# Designing a nanobody against an archaeal HEPN domain

The target was a HEPN domain-containing protein from a Candidatus Bathyarchaeota archaeon, and the binder was a 115-residue nanobody.

Target sequence: MELIDLASRGWALRYLREARAELRLAKEEPSLSLMFSLEAARKAQACIYHCLGSAQALEMLVLDAVMEHKTPSDKVIRLLMATEQLIHAISGTEDPREAYRLASGAVELAARVVREVLGRGEGER

Starting nanobody: EVQLVESGGGLVQAGESLRLSCAASGSTSNILVIGWYRQPPGKQREGVAAINRDGSTGYAESVKGRFAISKANAKNTVYLQMNSLRPEDTAVYYCKVFIEDDSYWGQGTQVTVSS

Predicted starting complex, target first:
């Protein structure tokens, strides 16, 4: 079993910083807020994938669980489904305030995962 | 620091097309977003279109379906294709780049659409 490596940690932290930057733009740029909200949420999801290890390995795990009616980790599957549900909801709204609220939730979720996986202090900023 | 040069503005008739270009130079590797903004006569500057580093795009509702933003990665150049132009699109158009906590504006290029 492999723990999170240095490269995956670096990418997770970078995606969190970029997600926060895009979330700021969503607040500051009303006419483009839907795009920035969606991108913030996608980067929050990318952050979570890197916290949980190789994105490819996680995709295979999710696929295997679905195809075999198995759940290798309910918490991990629910987390990934929650992020996908947030992205879907943001994609389906024309309301910039709703999109921003949902994207804020996705970024906070990513920050929480960073704190739990990479240690306290890494997700506060 | 990033320098931005816009080009492609001019005077056109309603219904015609223009393509704006924004060439970025300097420290460009950390650009997160490149956007086009416009300032109509007597109005505040407003966002028009943006493209993220991963190629995702977004548009203001007033230009959706008529304008298309794209980039040529090899040239650090972003384009705004403006089709079906209307007199209401008359403005100074600005390119803006966003690098995490910093942003840089171009000097602007005038677009005038006559009836």
């Amino acid at each position: 079993m492999e723990l999170i490596d240095l490269a995956s940690r670096g990418w997770a932290l970078r995606y969190l910083r970029e997600a926060r930057a895009e979330l700021r733009l969503a607040k500051e740029e009303p006419s483009l807020s839907l795009m920035f909200s969606l991108e913030a949420a996608r980067k929050a999801q990318a952050c979570i994938y890197h916290c949980l290890g190789s994105a490819q390995a996680l995709e295979m795990l999710v696929l295997d669980a679905v195809m075999e009616h198995k759940t290798p980790s309910d918490k991990v599957i629910r987390l990934l489904m929650a992020t996908e549900q947030l992205i879907h909801a943001i994609s389906g709204t024309e309301d910039p305030r709703e999109a921003y609220r949902l994207a804020s939730g996705a970024v906070e979720l990513a920050a929480r995962v960073v704190r739990e996986v990479l240690g306290r202090g890494e997700g506060e900023r | 620091e990033v320098q931005l040069v816009e080009s492609g503005g001019g005077l056109v008739q309603a219904g015609e097309s223009l393509r704006l270009s924004c060439a970025a130079s300097g420290s460009t590797s950390n650009i997160l977003v490149i956007g086009w903004y416009r300032q109509p006569p007597g109005k505040q500057r407003e966002g028009v279109a943006a493209i993220n580093r991963d190629g995702s795009t977004g548009y203001a509702e007033s230009v959706k379906g008529r304008f298309a933003i794209s980039k040529a990665n090899a040239k650090n150049t972003v384009y705004l294709q403006m089709n079906s132009l209307r007199p209401e699109d008359t403005a100074v158009y600005y390119c803006k780049v966003f690098i995490e906590d910093d942003s840089y504006w171009g000097q602007g290029t005038q677009v005038t659409v006559s009836s």

The target's site was mostly helical. Hydrophobic A21, L25, M35 and F36 lay among acidic E18, E22, E28 and E39 and basic R17, R24 and K43, while a loop supplied E29, S31 and L32. Numbering is sequential along each chain and follows no antibody scheme.

All structures and outcomes described here were computed, not measured. Each step introduced mutations into the reference, the best design up to that point, and compared the variant with it.

## 1. L32F, D54L and T57N

In the L32F, D54L, T57N variant, the predicted interaction with the target was weakened. In CDR1, F32 kept the leucine's packing against target E18 and E22 and added A21. In CDR2, L54 removed a negative charge near target E39, while N57 remained marginal. However, binder N52 lost its hydrogen bond to target E22, and binder E100 its salt bridge to target R17. These losses may have outweighed the extra packing, and the starting design remained the reference.

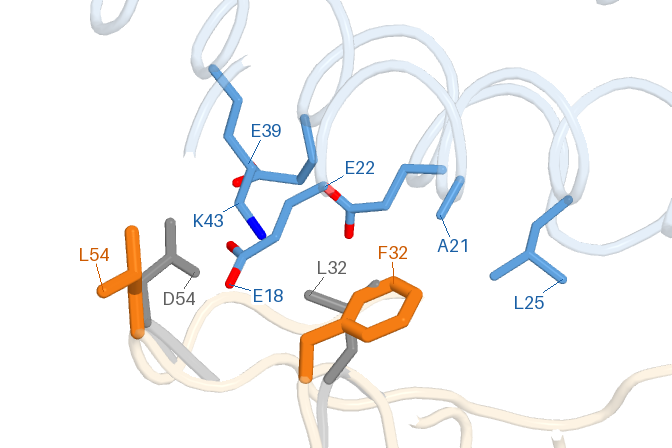
L32F and D54L near target E18, A21, E22, E39 and K43, with old side chains gray, new ones orange and target residues blue. The close-ups each come from a single predicted structure, whose polar contacts are dashed; the description keeps to bonds found in a majority of the models.

## 2. I99L

The short version for I99L: likely much worse binding. Neither side chain at this CDR3 position made steady contact with the target. Yet binder L32 and N52 lost contacts with target E22, and binder S56 stopped packing against target E39, although binder F98 gained some packing. Moving the side chain's branch point may have altered the loop's shape, but the contacts did not explain so large an effect.

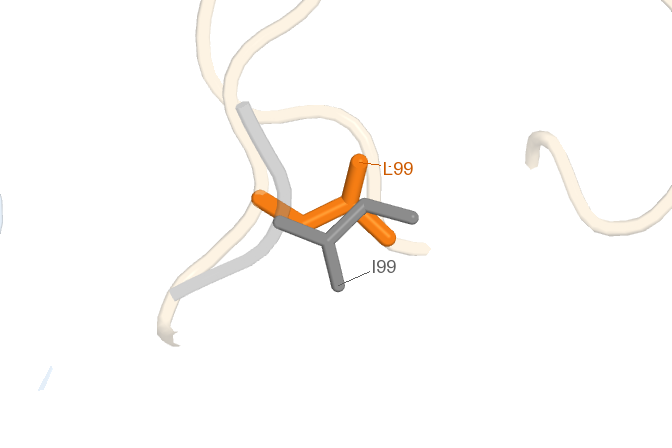
I99L, with no target residue close enough to be drawn.

## 3. G58A

G58A, within CDR2, was predicted to disfavor binding. The glycine had only grazed target L32 and M35, whereas alanine packed against M35. Meanwhile, the hydrogen bonds from binder N52 to target E22 and from binder S56 to target E39 disappeared. Even a methyl group here may have displaced the neighboring polar contacts.

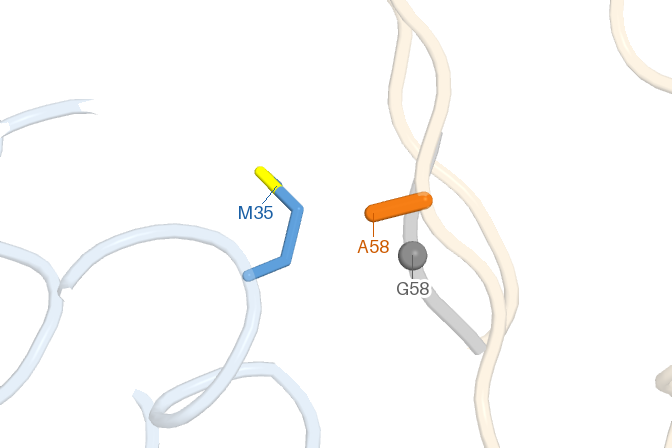
G58A beside target M35.

## 4. L32W, D54E and K96E

Made together, L32W, D54E and K96E greatly weakened predicted binding. No reliable pose emerged, so the new contacts were unknown. Tryptophan added bulk where leucine had met target E18 and E22, glutamate lengthened an acid near target E39, and K96E reversed a CDR3 charge near target E29. Crowding and repulsion were both plausible, but could not be separated.

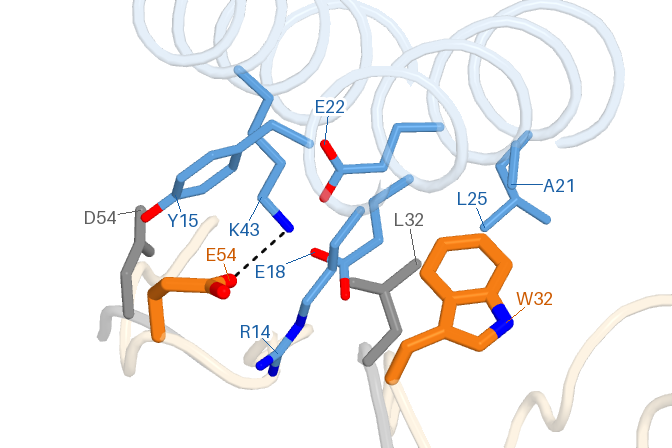
L32W and D54E with target residues including E18, A21, E22 and K43.

## 5. N52D, G58E and E100Y

In the N52D, G58E, E100Y variant, the predicted interaction was much weaker. The complex could not be modelled with confidence. Binder N52 had hydrogen-bonded to target E22 and K43, G58 had lain by hydrophobic target residues, and E100 had paired with target R17. The variant put new acids in CDR2 and removed that CDR3 ion pair, so no single cause could be assigned.

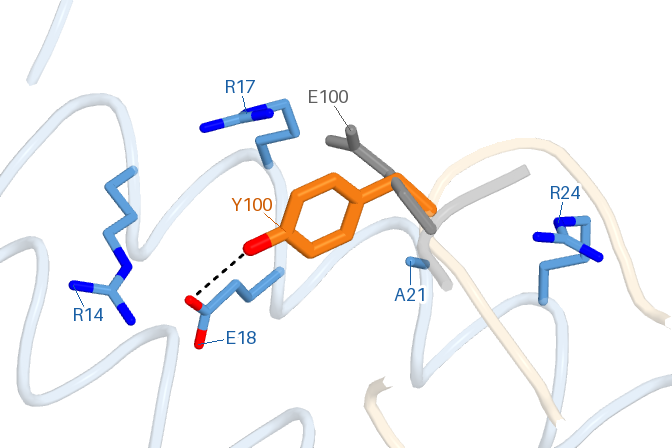
E100Y near target R17, E18, A21 and R24.

## 6. T57V, G58A and Y59L

The short version for T57V, G58A and Y59L: likely worse binding. Binder V57 and L59 lost the slight target contacts of their predecessors, and A58 again packed against target M35. Binder V33 and A50 also gained packing, but the same hydrogen bonds vanished as in step 3. Added hydrophobic contact apparently did not compensate for them.

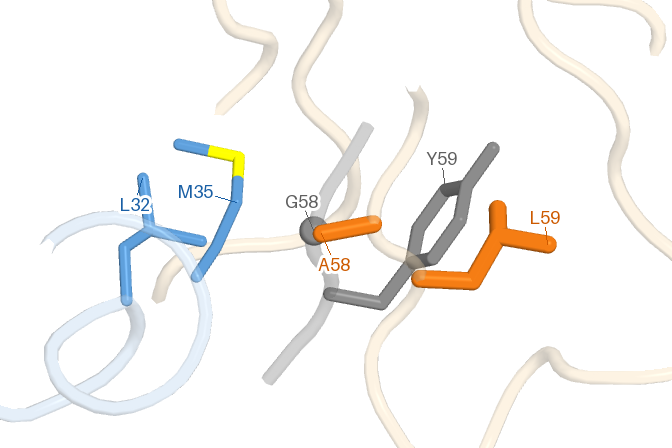
G58A and Y59L beside target L32 and M35.

## 7. R53F, T57V and E100W

R53F, T57V and E100W, within the binding loops, were predicted to disfavor binding strongly. The variant had no dependable pose. Binder R53 and E100 had formed salt bridges with target E18 and R17, respectively, and uncharged aromatic rings could reproduce neither. This offered a possible explanation, although T57V, at the edge of target M35, could also have contributed.

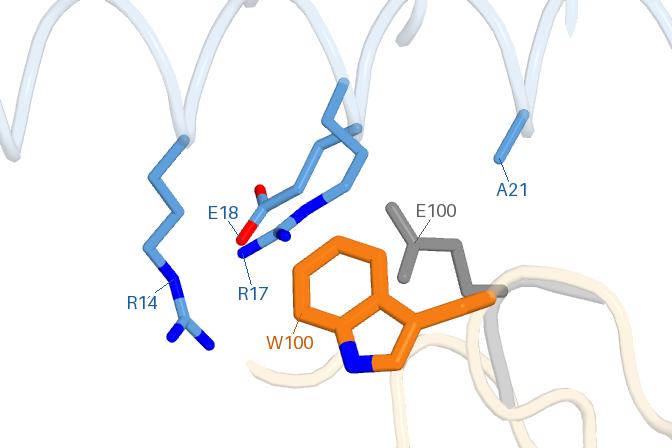
E100W near target R14, R17, E18 and A21.

## 8. F98Y

The CDR3 mutation F98Y left predicted binding about as it was. Tyrosine packed against target L25 as phenylalanine had, and its hydroxyl found no hydrogen-bond partner on the target. Binder V33 and A50 gained packing, while binder L32 lost its contact with target E22. Either ring appeared to suit the position, and the reference stayed unchanged.

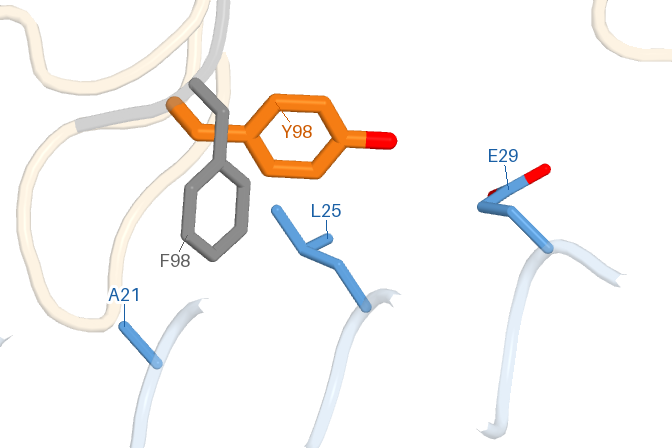
F98Y beside target A21, L25 and E29.

## 9. G58N

In the G58N variant, the predicted interaction was greatly weakened. No trustworthy pose was obtained. Together with G58A, this suggested that the space beside target L32 and M35 was too tight for a side chain, or that CDR2 needed glycine's backbone freedom.

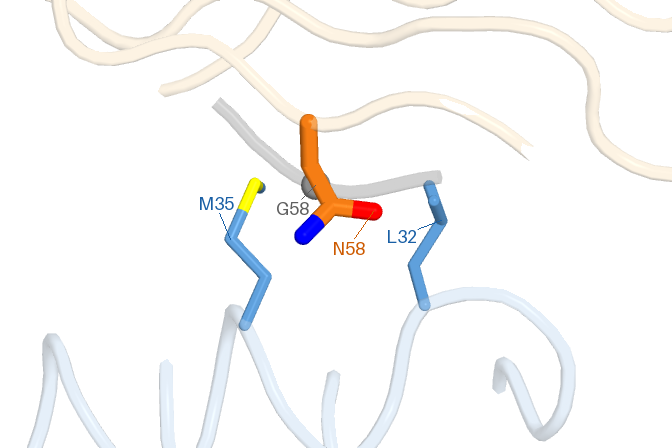
G58N beside target L32 and M35.

## 10. N52G

The short version for N52G: likely worse binding. The asparagine in CDR2 had hydrogen-bonded to target E22 and K43 and packed against E39, whereas glycine made only a faint contact with E39. Binder V33 and F98 gained packing, but this charged patch seemed to need a polar side chain.

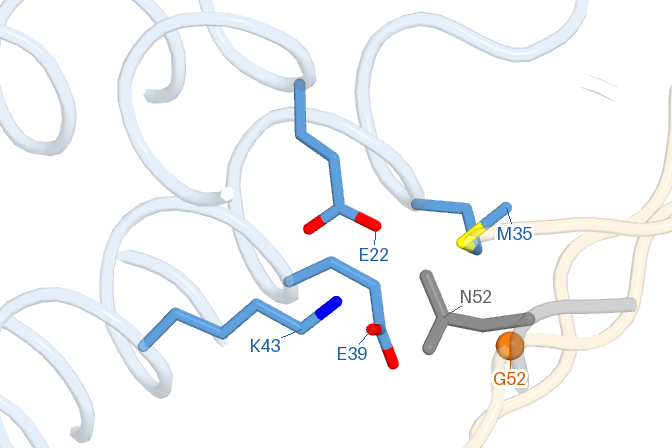
N52G near target E22, M35, E39 and K43.

## 11. A50I, R53Y and E100W

A50I, R53Y and E100W, within the binding loops, strongly disfavored binding in the prediction. The binder could not be placed reliably. As in step 7, aromatic residues replaced the partners of target E18 and R17. Isoleucine also added bulk where alanine had lightly met target L32, M35 and F36, so either lost charges or crowding could have been responsible.

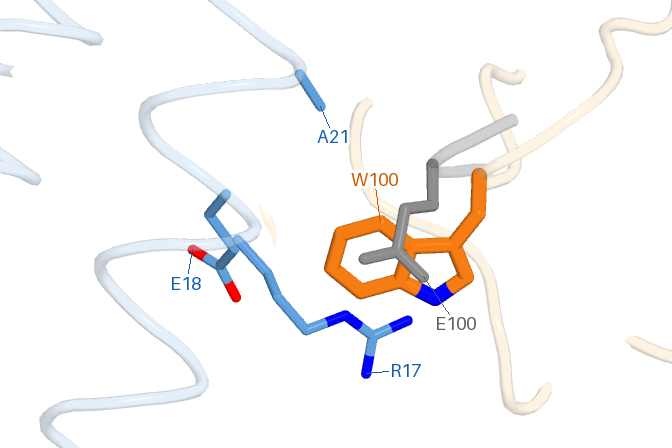
E100W near target R17, E18 and A21.

## 12. N52D

The CDR2 mutation N52D strengthened predicted binding. Aspartate exchanged the asparagine's hydrogen bonds for a salt bridge with target K43 and packed against target M35. It also lay near the like charges of target E22 and E39, but the gains apparently outweighed that repulsion. The mutation had been part of the poor variant in step 5, which showed how a combination can conceal a useful change. N52D was carried forward as the new reference.

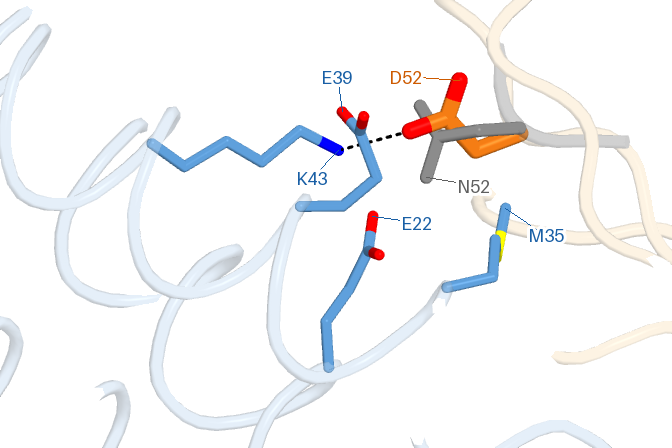
N52D among target E22, M35, E39 and K43.

## 13. V33K, D52P and E100D

In the V33K, D52P, E100D variant, the predicted interaction was weakened. Binder K33 kept the valine's packing against target F36, reached M35 and paired with E22, but approached the positive K43. P52 packed against target M35 and E39 without bridging to K43, and the shorter D100 lost the glutamate's contacts with target R17 and R24. Binder K96 gained a salt bridge to target E29, while binder R53 lost its bridge to target E18. The new ion pairs apparently did not repay the old.

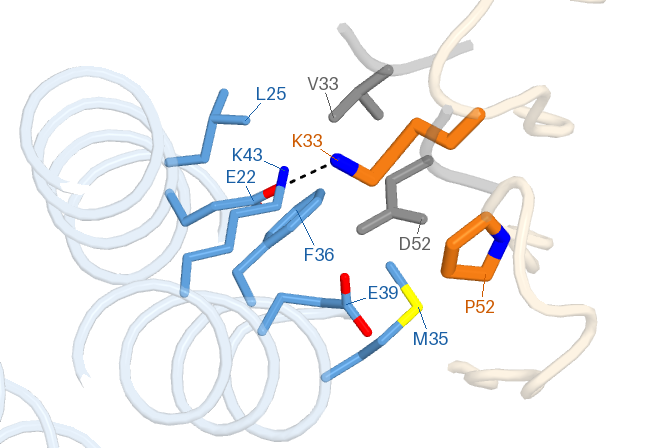
D52P and V33K near target E22, M35, F36, E39 and K43.

## 14. S56R

The short version for S56R: likely much worse binding. The serine in CDR2 had hydrogen-bonded to target E39. Arginine formed a salt bridge with that residue, but also pressed against the positive target R42, and binder D52 lost its bridge to target K43. Matching one opposite charge was probably insufficient when the long side chain disturbed its surroundings.

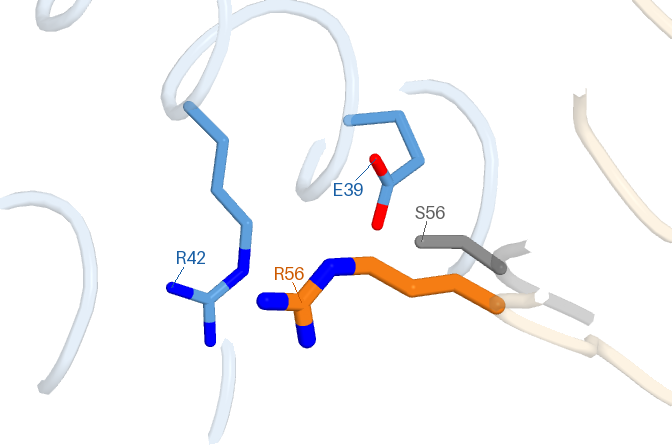
S56R beside target E39 and R42.

## 15. V33I

V33I, within CDR1, was predicted to disfavor binding strongly. Isoleucine kept the valine's packing against target F36 and added E22, while binder D101 lost its salt bridge to target R24. The extra carbon may have shifted the fit in this background, but the contacts did not fully account for the size of the loss.

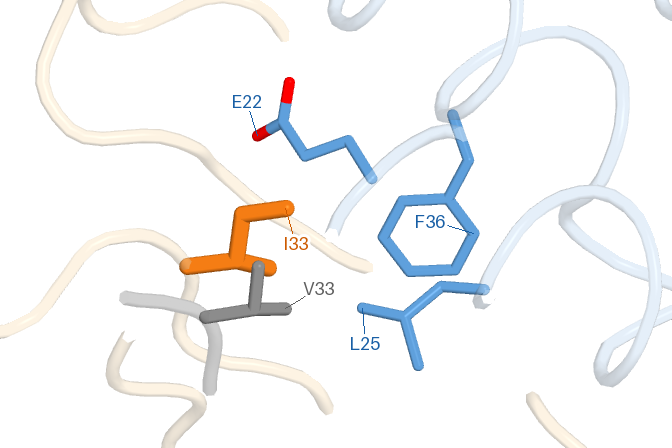
V33I near target E22, L25 and F36.

## 16. L32Y, I51P and E100D

Combining L32Y, I51P and E100D greatly weakened predicted binding. No convincing pose was found. Tyrosine enlarged the side chain facing target E18 and E22, proline constrained the CDR2 backbone near target M35, and aspartate shortened the reach toward target R17. Any of these could have contributed, and the N52D design remained the reference.

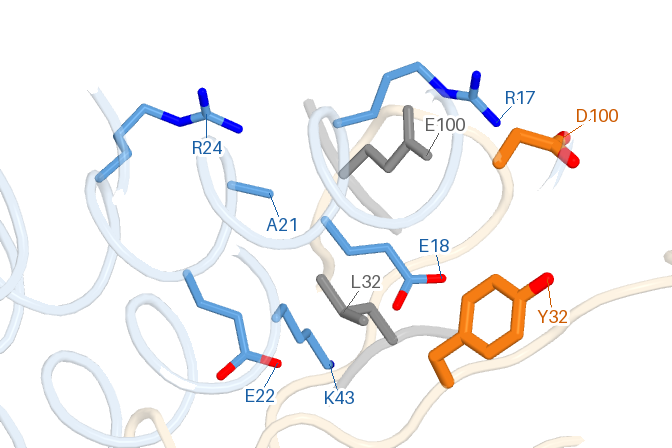
L32Y and E100D, laid onto the earlier design's pose, near target R17, E18, E22 and R24.

## 17. V33I, D52N and F98Y

In the V33I, D52N, F98Y variant, the predicted interaction was strengthened. Binder I33 packed against target A21, E22 and L25, whereas valine had met F36. The restored N52 gave up the salt bridge to target K43 but hydrogen-bonded to E22 and E39, replacing repulsion. Y98 stayed against target L25 and now hydrogen-bonded to E28. Binder D101 again lost its bridge to target R24, so that loss alone was unlikely to explain step 15.

V33I had been harmful alongside D52, and F98Y neutral by itself. Their effects therefore seemed to depend on context, and no single mutation could take the credit. This variant became the reference.

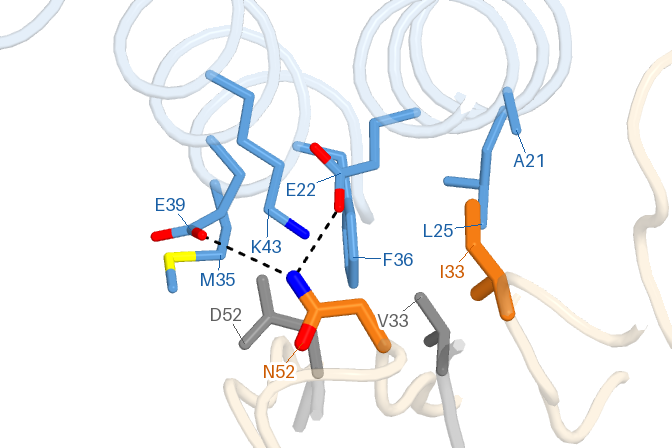
D52N and V33I near target A21, E22, L25, F36, E39 and K43.

## What the target wants from a binder

The best design came from step 17. It differed from the start only by V33I and F98Y, had a confidently modelled interface, and was predicted to bind far better.

Final nanobody: EVQLVESGGGLVQAGESLRLSCAASGSTSNILIIGWYRQPPGKQREGVAAINRDGSTGYAESVKGRFAISKANAKNTVYLQMNSLRPEDTAVYYCKVYIEDDSYWGQGTQVTVSS

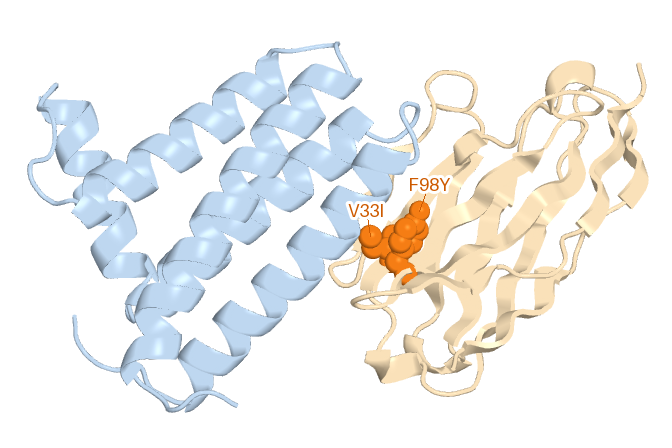
The final complex, with the target pale blue, the binder pale orange and the side chains that differ from the start as orange spheres.

The predictions favored aliphatic side chains at binder positions 32 and 33 and an aromatic ring at 98, covering the target helix around A21 and L25. Isoleucine at 33 was favored only in the company of N52 and Y98, whose hydroxyl reached target E28. Position 52 suited a short polar side chain: aspartate with V33 and F98, or asparagine in the best combination.

Around this center, binder D54, K96 and E100 paired with target K43, E28 and R17, respectively. CDR3 made backbone hydrogen bonds with target R24, binder A50 and R53 packed against target F36 and E18, and framework residues Y37 and G47 held the target loop at E29 and S31.

The predictions favored keeping glycine at binder position 58, serine at 56 and isoleucine at 99, and avoiding the removal of the side chain at 52. Aromatic residues at 32, 53 or 100, and aspartate at 100, appeared only in unfavorable combinations, so the evidence against each was less direct. Throughout, extra packing or a new salt bridge was no guarantee of better predicted binding when neighboring contacts were lost.